User: My target is a bacterial polymerase beta nucleotidyltransferase domain-containing protein, and the binder is a nanobody.

Target: MEGKIQNYFKGKKEIASVYLFGSFVSGKFTKASDVDLAVLFEHACMESAESLKEKYMSELGRILRKDIDIIVMNTAGEMLLNQIYKKGKPILNQNRKFEKIFRIKSFMVYSDFEIYLKQIQNHFIRKIMET

Starting nanobody: QVQLVESGGGLVQAGGSLRLSCAASGYISSITEIGWFRQAPGKEREGVAAMSGDSDSTLYADSVKGRFTISRDKGKNTVYLQMDSLKPEDTATYYCAASADDGGPVRVTHWGQGTQVTVSS

Here is the predicted structure of the unmutated complex.
Amino acid sequence: MEGKIQNYFKGKKEIASVYLFGSFVSGKFTKASDVDLAVLFEHACMESAESLKEKYMSELGRILRKDIDIIVMNTAGEMLLNQIYKKGKPILNQNRKFEKIFRIKSFMVYSDFEIYLKQIQNHFIRKIMET
Amino acid sequence: QVQLVESGGGLVQAGGSLRLSCAASGYISSITEIGWFRQAPGKEREGVAAMSGDSDSTLYADSVKGRFTISRDKGKNTVYLQMDSLKPEDTATYYCAASADDGGPVRVTHWGQGTQVTVSS
């Protein structure tokens, strides 16, 4: 399965990297899919990323005979990116320099652990007030 | 574990220069990203400049590009922020920050205590 996914994306210049991770459990309205992928696009292709995502899901779904979900890493939030990097398996990287820059950018933009703690604390306070 | 200690802050006139230092100690081989953040009173903390732990790749905020330079020593245990052509808008508490994880999350896992930079007109 991984080899077919790798071969599908290999050589597509718009794709910097692809990650495979287990059953998709984060998306509040998304049904469980058979295959969950995270895709990092190069900047030059971002205006067409949504249509390319839909194309990949359809074509790969046909090749693998499985329900495919694709997350666009370029616009994913900090918590989802952390999940992808922590639990995901890298299956393709065809632009290592771009991925390093993306990691640095993510570090600079999404790196406030205190905001994360406030979100947990506010959720806990809200839960107490509802009981 | 990793500890970060900043130094080099102070008061400087507009157009002047300062060099901040961040001494990293502990398990520094685990650092994947390291850089500088700043927070002015009443504003959100923002990333200023950062670099990869294992290469020369760097990134700067647009507001400091061309004026600030991030670098590290050959031992990779001290990171510098050279700040030139300083403006009053650069006044803030500056924090050294690192992500320390071998393929784990891309987010700050360690913060320094901060150093004050004040730019007078």

What is the site like?

Model: It is mostly helical, mixing hydrophobic target residues such as Ile104, Phe107 and Met108 with charged ones such as Lys100 and Arg103. Numbering is sequential along each chain, not an antibody scheme. All structures and binding effects here are computed, not measured.

User: Tell me whether mutating the binder's Ile34 to Phe and Val108 to Ser affects binding.

Model: It seems to: predicted binding weakens, so the start remains the running best. Position 34 only grazes target Phe107 either way. In CDR3, Val108 rests against target Phe107 and Ser111, whereas serine finds no steady partner. Lost hydrophobic contact is a plausible cause, though neither mutation is tested alone.

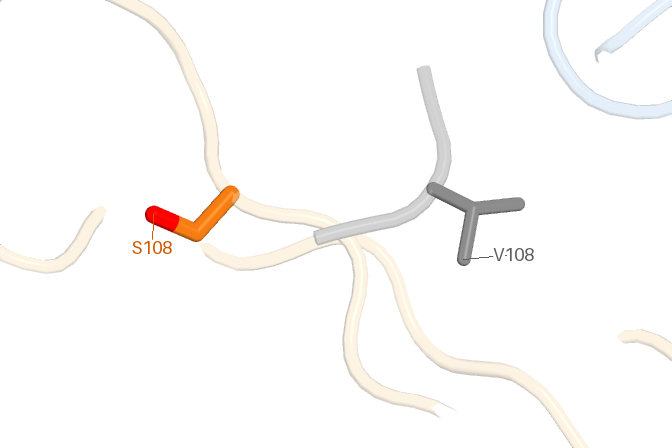
Val108 to Ser, with no target residue near enough to draw; close-ups show old side chains gray, new ones orange and target residues blue. These views use one predicted model apiece and draw its polar contacts as dashes; the text goes by what most predictions agree on, which may be fewer bonds.

User: Tighter or looser binding after Ser99 to Ala?

Model: Tighter, by prediction, making this the running best. Both versions of this CDR3 residue lie against target Phe107, so dropping the hydroxyl probably suits that nonpolar ring.

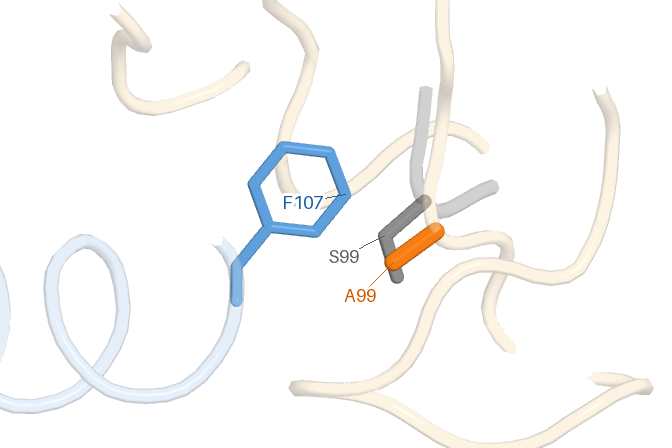
Ser99 to Ala beside target Phe107.

User: Would you expect Ala99 to Ser with Val106 to Arg to destabilise the complex?

Model: Yes, it is likely destabilised, and neither is kept. In CDR3, Val106 touches target Leu81, Asn82, Tyr85, Arg103 and Ser106; arginine retains only Tyr85. It may fit poorly, but undoing the previous step could also explain the loss.

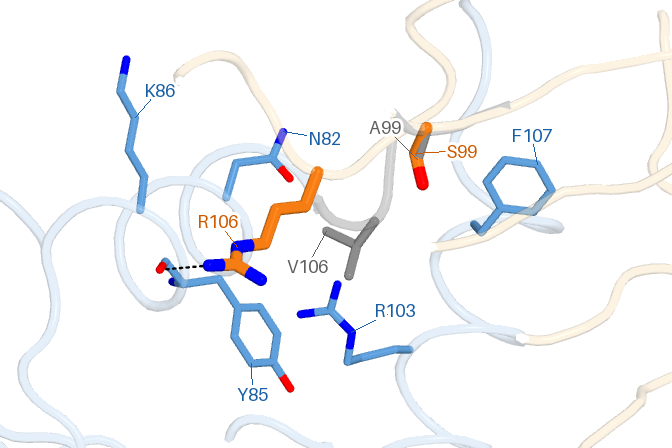
Val106 to Arg and Ala99 to Ser, with target Tyr85, Arg103 and Phe107.

User: Tell me whether Leu59 to Asp with Val106 to Thr affects binding.

Model: It seems to: predicted binding weakens sharply, and both are dropped. The binder has no reliable placement, so its new contacts are unknown. Leu59, in CDR2, covers target Ile104, Lys105 and Met108. Aspartate there and threonine at 106 both make hydrophobic contact points polar, which may be costly.

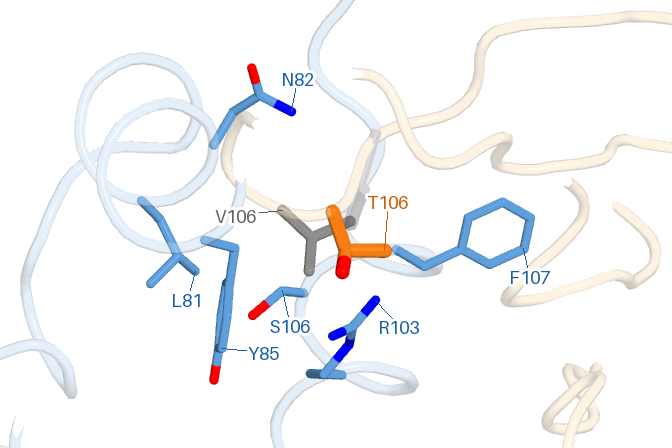
Val106 to Thr, overlaid on the earlier pose, with target Leu81, Asn82 and Tyr85.

User: Tighter or looser after Gly103 to Tyr?

Model: Neither, really, in the prediction, so glycine stays. This CDR3 position goes from brushing target Asn82 to making a backbone hydrogen bond with it, without evident benefit from the ring.

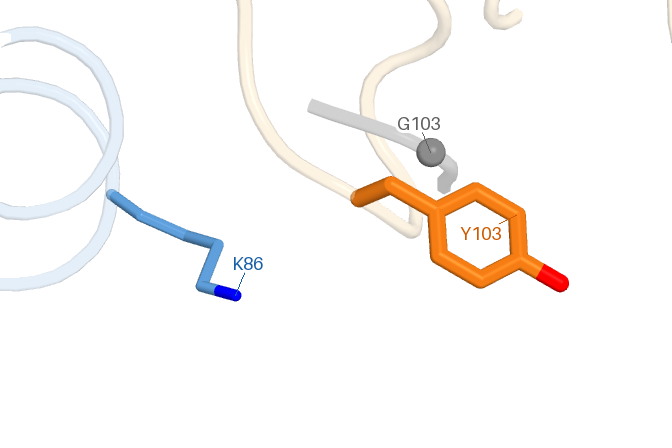
Gly103 to Tyr near target Lys86.

User: Would you expect Ser57 to Phe with Pro105 to Tyr to destabilise the complex?

Model: No, it is likely stabilised, and both join the running best. In CDR2, Ser57 hardly reaches the target, whereas phenylalanine lies against target Lys97, Lys100 and Ile101. Lysine's long carbon chain can offer a ring hydrophobic surface.

In CDR3, Pro105 contacts target Tyr85 and Arg103, with a backbone hydrogen bond to Asn82. Tyrosine instead leans on that asparagine and has a backbone bond to the arginine. Binder Asp101 gains a salt bridge to target Lys86, while binder Gly103 and Val106 gain backbone bonds to target Arg103 and Phe107, respectively. Either mutation, or both, could be responsible.

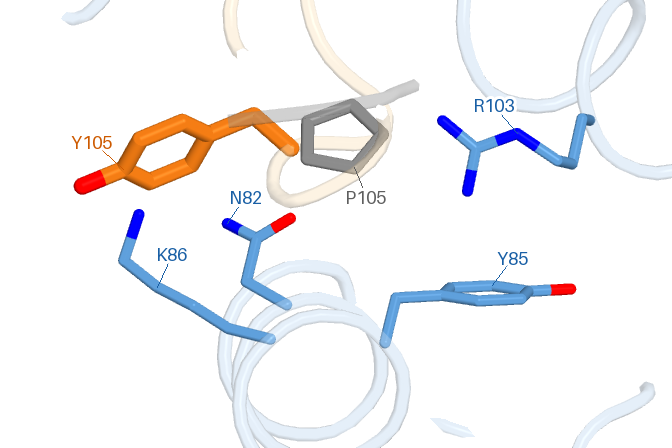
Pro105 to Tyr among target Asn82, Tyr85, Lys86 and Arg103.

User: Tell me whether Ser52 to Arg with Val106 to Arg affects binding.

Model: It seems to: predicted binding falls steeply, with no dependable pose, and neither is kept. Ser52, in CDR2, skims target Lys100 and Ile104, where arginine might meet repulsion. Val106 now nestles among target Leu81, Tyr85, Ser106 and Tyr110, probably an awkward space for a long, charged side chain.

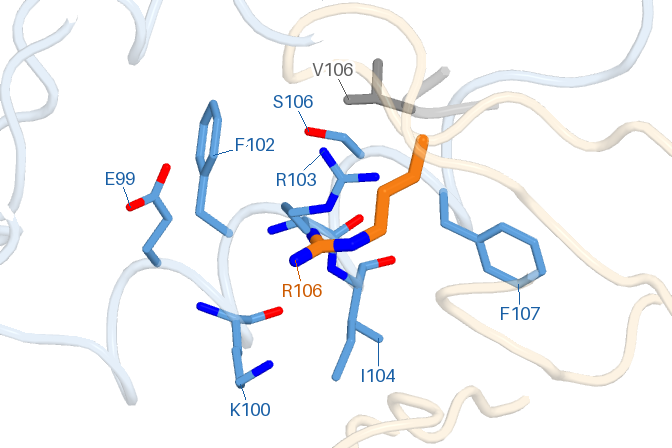
Val106 to Arg, overlaid on the earlier pose, with target Arg103, Ser106 and Phe107.

User: Tighter or looser after Ile34 to Leu with Val106 to Arg?

Model: Much looser, as modelled, so the running best stands. Position 34 still grazes target Phe107, but Arg106 gives up valine's packing and backbone bonds, merely brushing target Lys86. The binder shifts, losing neighbouring CDR3 contacts. Arginine here has now accompanied three losses, which is suggestive, although it always comes with another mutation.

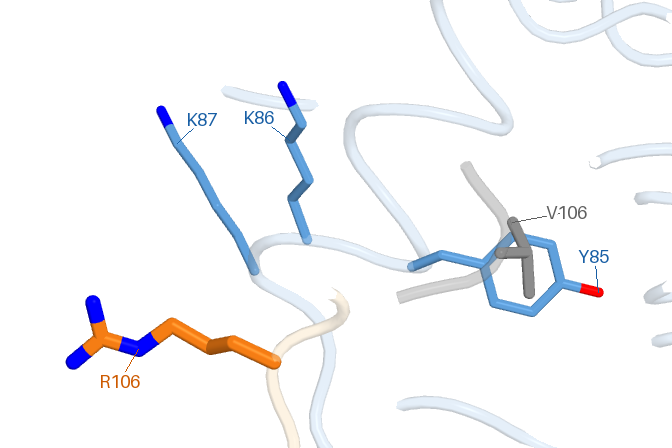
Val106 to Arg near target Tyr85, Lys86 and Lys87.

User: Would you expect Leu59 to Ile with Arg107 to Tyr to destabilise the complex?

Model: Yes, it is likely destabilised, so both are discarded. Isoleucine keeps leucine's partners and adds target Ile101. In CDR3, tyrosine trades arginine's salt bridge with target Glu78 for contact with target Asn82 and Phe113. It still touches target Tyr110, but binder Val106 no longer does, so the ring may disturb the loop's fit.

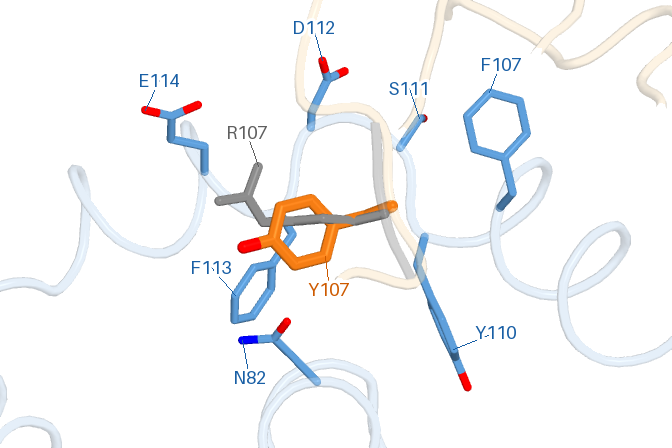
Arg107 to Tyr with target Asn82, Tyr110 and Phe113.

User: Tell me whether Gly104 to Arg with Val108 to Leu affects binding.

Model: It seems to: computed binding weakens greatly, and neither carries forward. Gly104's light touch on the target and Val108's contact with target Phe107 disappear, and binder Gly103 and Tyr105 lose their backbone bonds to target Arg103. CDR3 may not accommodate the added bulk at one or both positions.

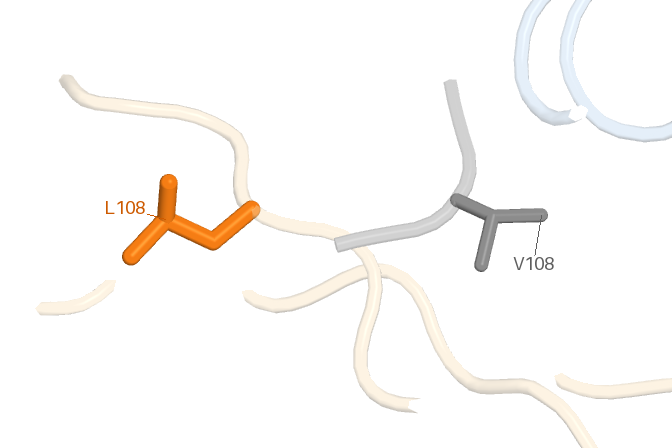
Val108 to Leu, with no target residue near enough to draw.

User: Tighter or looser after Gly103 to Arg with Gly104 to Tyr?

Model: Looser, by prediction, so both glycines stay. The new arginine meets target Lys86, and its backbone bond moves from target Arg103 to Asn82, which the tyrosine only grazes. Binder Asp101 loses its salt bridge and Val106 loses target Tyr110. Glycine's flexibility at 104 may help shape the loop.

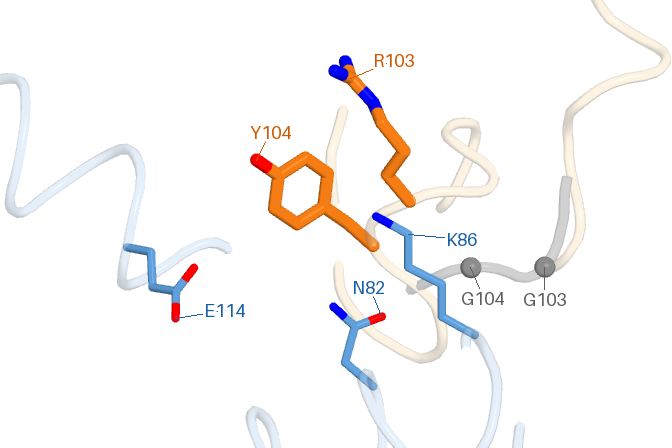
Gly103 to Arg and Gly104 to Tyr, with target Asn82, Lys86 and Glu114.

User: Would you expect Tyr105 to Val with Arg107 to Lys to destabilise the complex?

Model: No, stability likely stays the same, as does the running best. Valine preserves the contact with target Asn82 and the backbone bond to target Arg103, while lysine maintains the salt bridge to target Glu78. The ring at 105 appears dispensable.

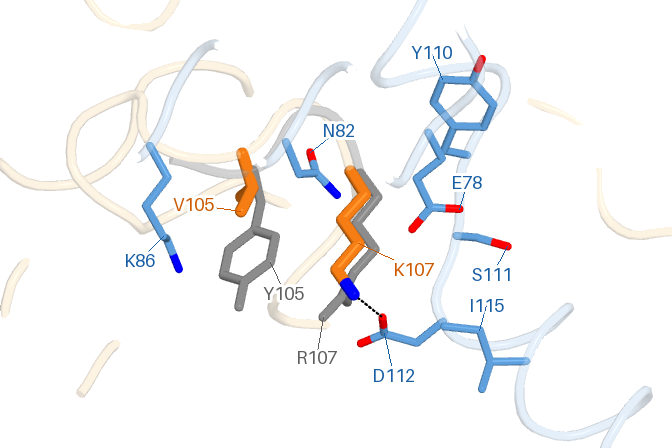
Arg107 to Lys and Tyr105 to Val, with target Glu78, Asn82 and Tyr110.

User: Tell me whether Ser52 to Phe with Asp101 to Thr affects binding.

Model: It seems to: predicted binding is far weaker, no trustworthy pose emerges, and both are dropped. Phenylalanine may crowd target Lys100 and Ile104, while threonine cannot form aspartate's salt bridge to target Lys86. This step cannot separate those effects.

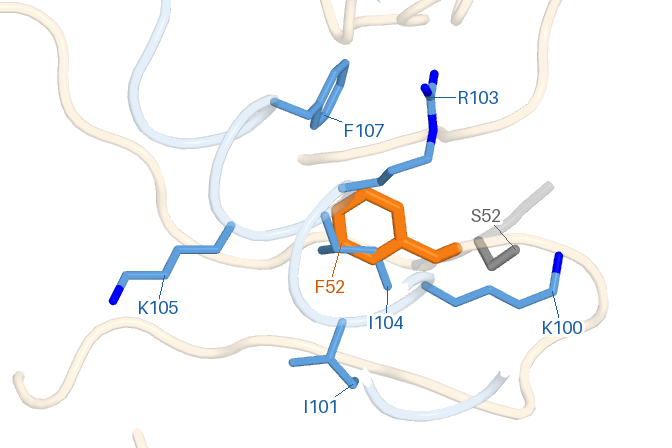
Ser52 to Phe, overlaid on the earlier pose, with target Lys100 and Ile104.

User: Tighter or looser after Glu33 to Lys?

Model: Far looser, by prediction, so glutamate stays. In CDR1, Glu33 lies against target Arg103, Ile104 and Phe107, forming a salt bridge with the arginine. With lysine the binder cannot be placed reliably, probably because attraction becomes repulsion.

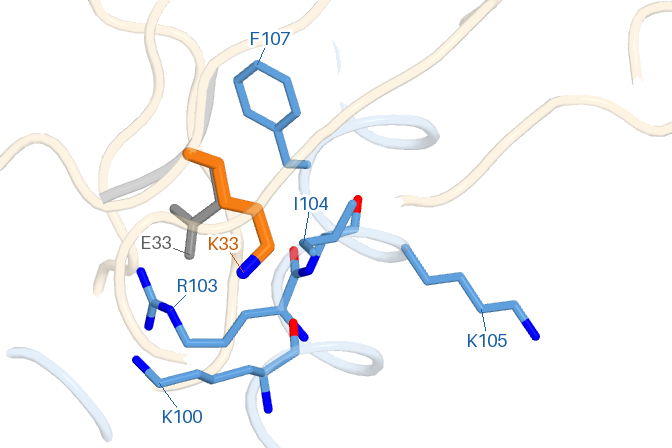
Glu33 to Lys, overlaid on the earlier pose, with target Arg103, Ile104 and Phe107.

User: Would you expect Leu59 to Val with Arg107 to Asn to destabilise the complex?

Model: No, it is likely stabilised, and this becomes the running best. Valine keeps leucine's partners and adds target Ile101. Asparagine loses the salt bridge but still touches target Glu78 and Tyr110, and hydrogen-bonds to target Asn82. Target Lys86 exchanges its bridge with binder Asp101 for packing and a hydrogen bond with binder Tyr105. Isoleucine at 59 reaches the same partners in a losing step, so the new polar contacts may matter, though neither mutation is isolated.

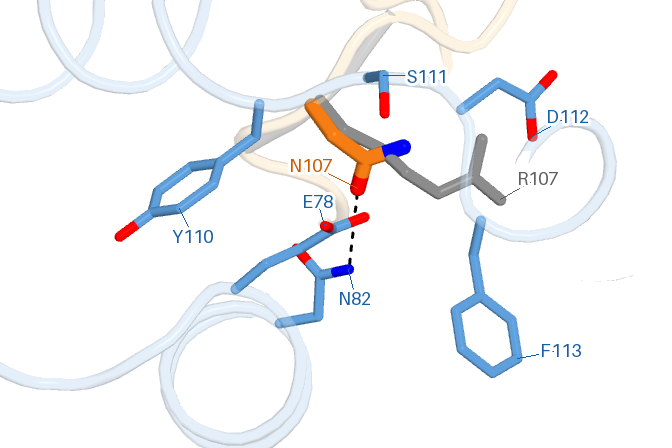
Arg107 to Asn with target Glu78, Asn82 and Tyr110.

User: Which design is best overall?

Model: The one combining Ser57 to Phe, Leu59 to Val, Ser99 to Ala, Pro105 to Tyr and Arg107 to Asn. It is predicted to bind far better than the start, with a confidently modelled interface.

Final nanobody: QVQLVESGGGLVQAGGSLRLSCAASGYISSITEIGWFRQAPGKEREGVAAMSGDSDFTVYADSVKGRFTISRDKGKNTVYLQMDSLKPEDTATYYCAAAADDGGYVNVTHWGQGTQVTVSS

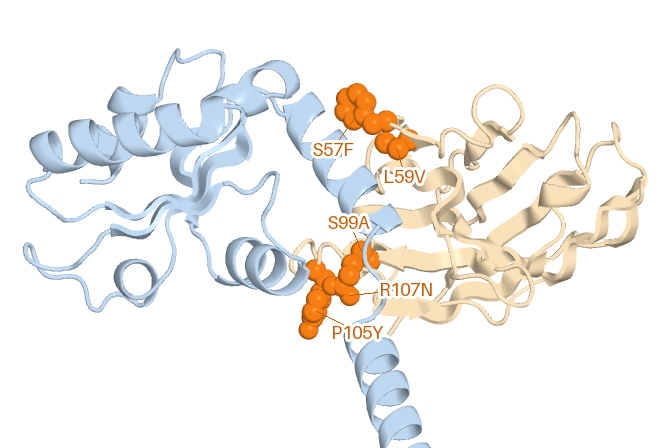
The final complex, with the target pale blue, the binder pale orange and mutated side chains as orange spheres.

User: What does this target want from a binder?

Model: The predictions favor nonpolar cover for target Phe107, supplied by binder Phe37, Ala50, Ala99 and Val108, with Phe57 and Val59 extending the packing around target Ile101. They favor acidic Glu33 opposite target Arg103, while binder Asp54 pairs with target Lys100. In CDR3, they favor compact, hydrophobic Val106 and a loop that hydrogen-bonds to target Asn82 and Arg103. Binder positions 103, 105 and 107 allow some variety.

They argue most directly against a positive charge at binder position 33. Paired mutations also caution against arginine at 106, aspartate at 59, bulk at 52 or 104, and serine or leucine at 108.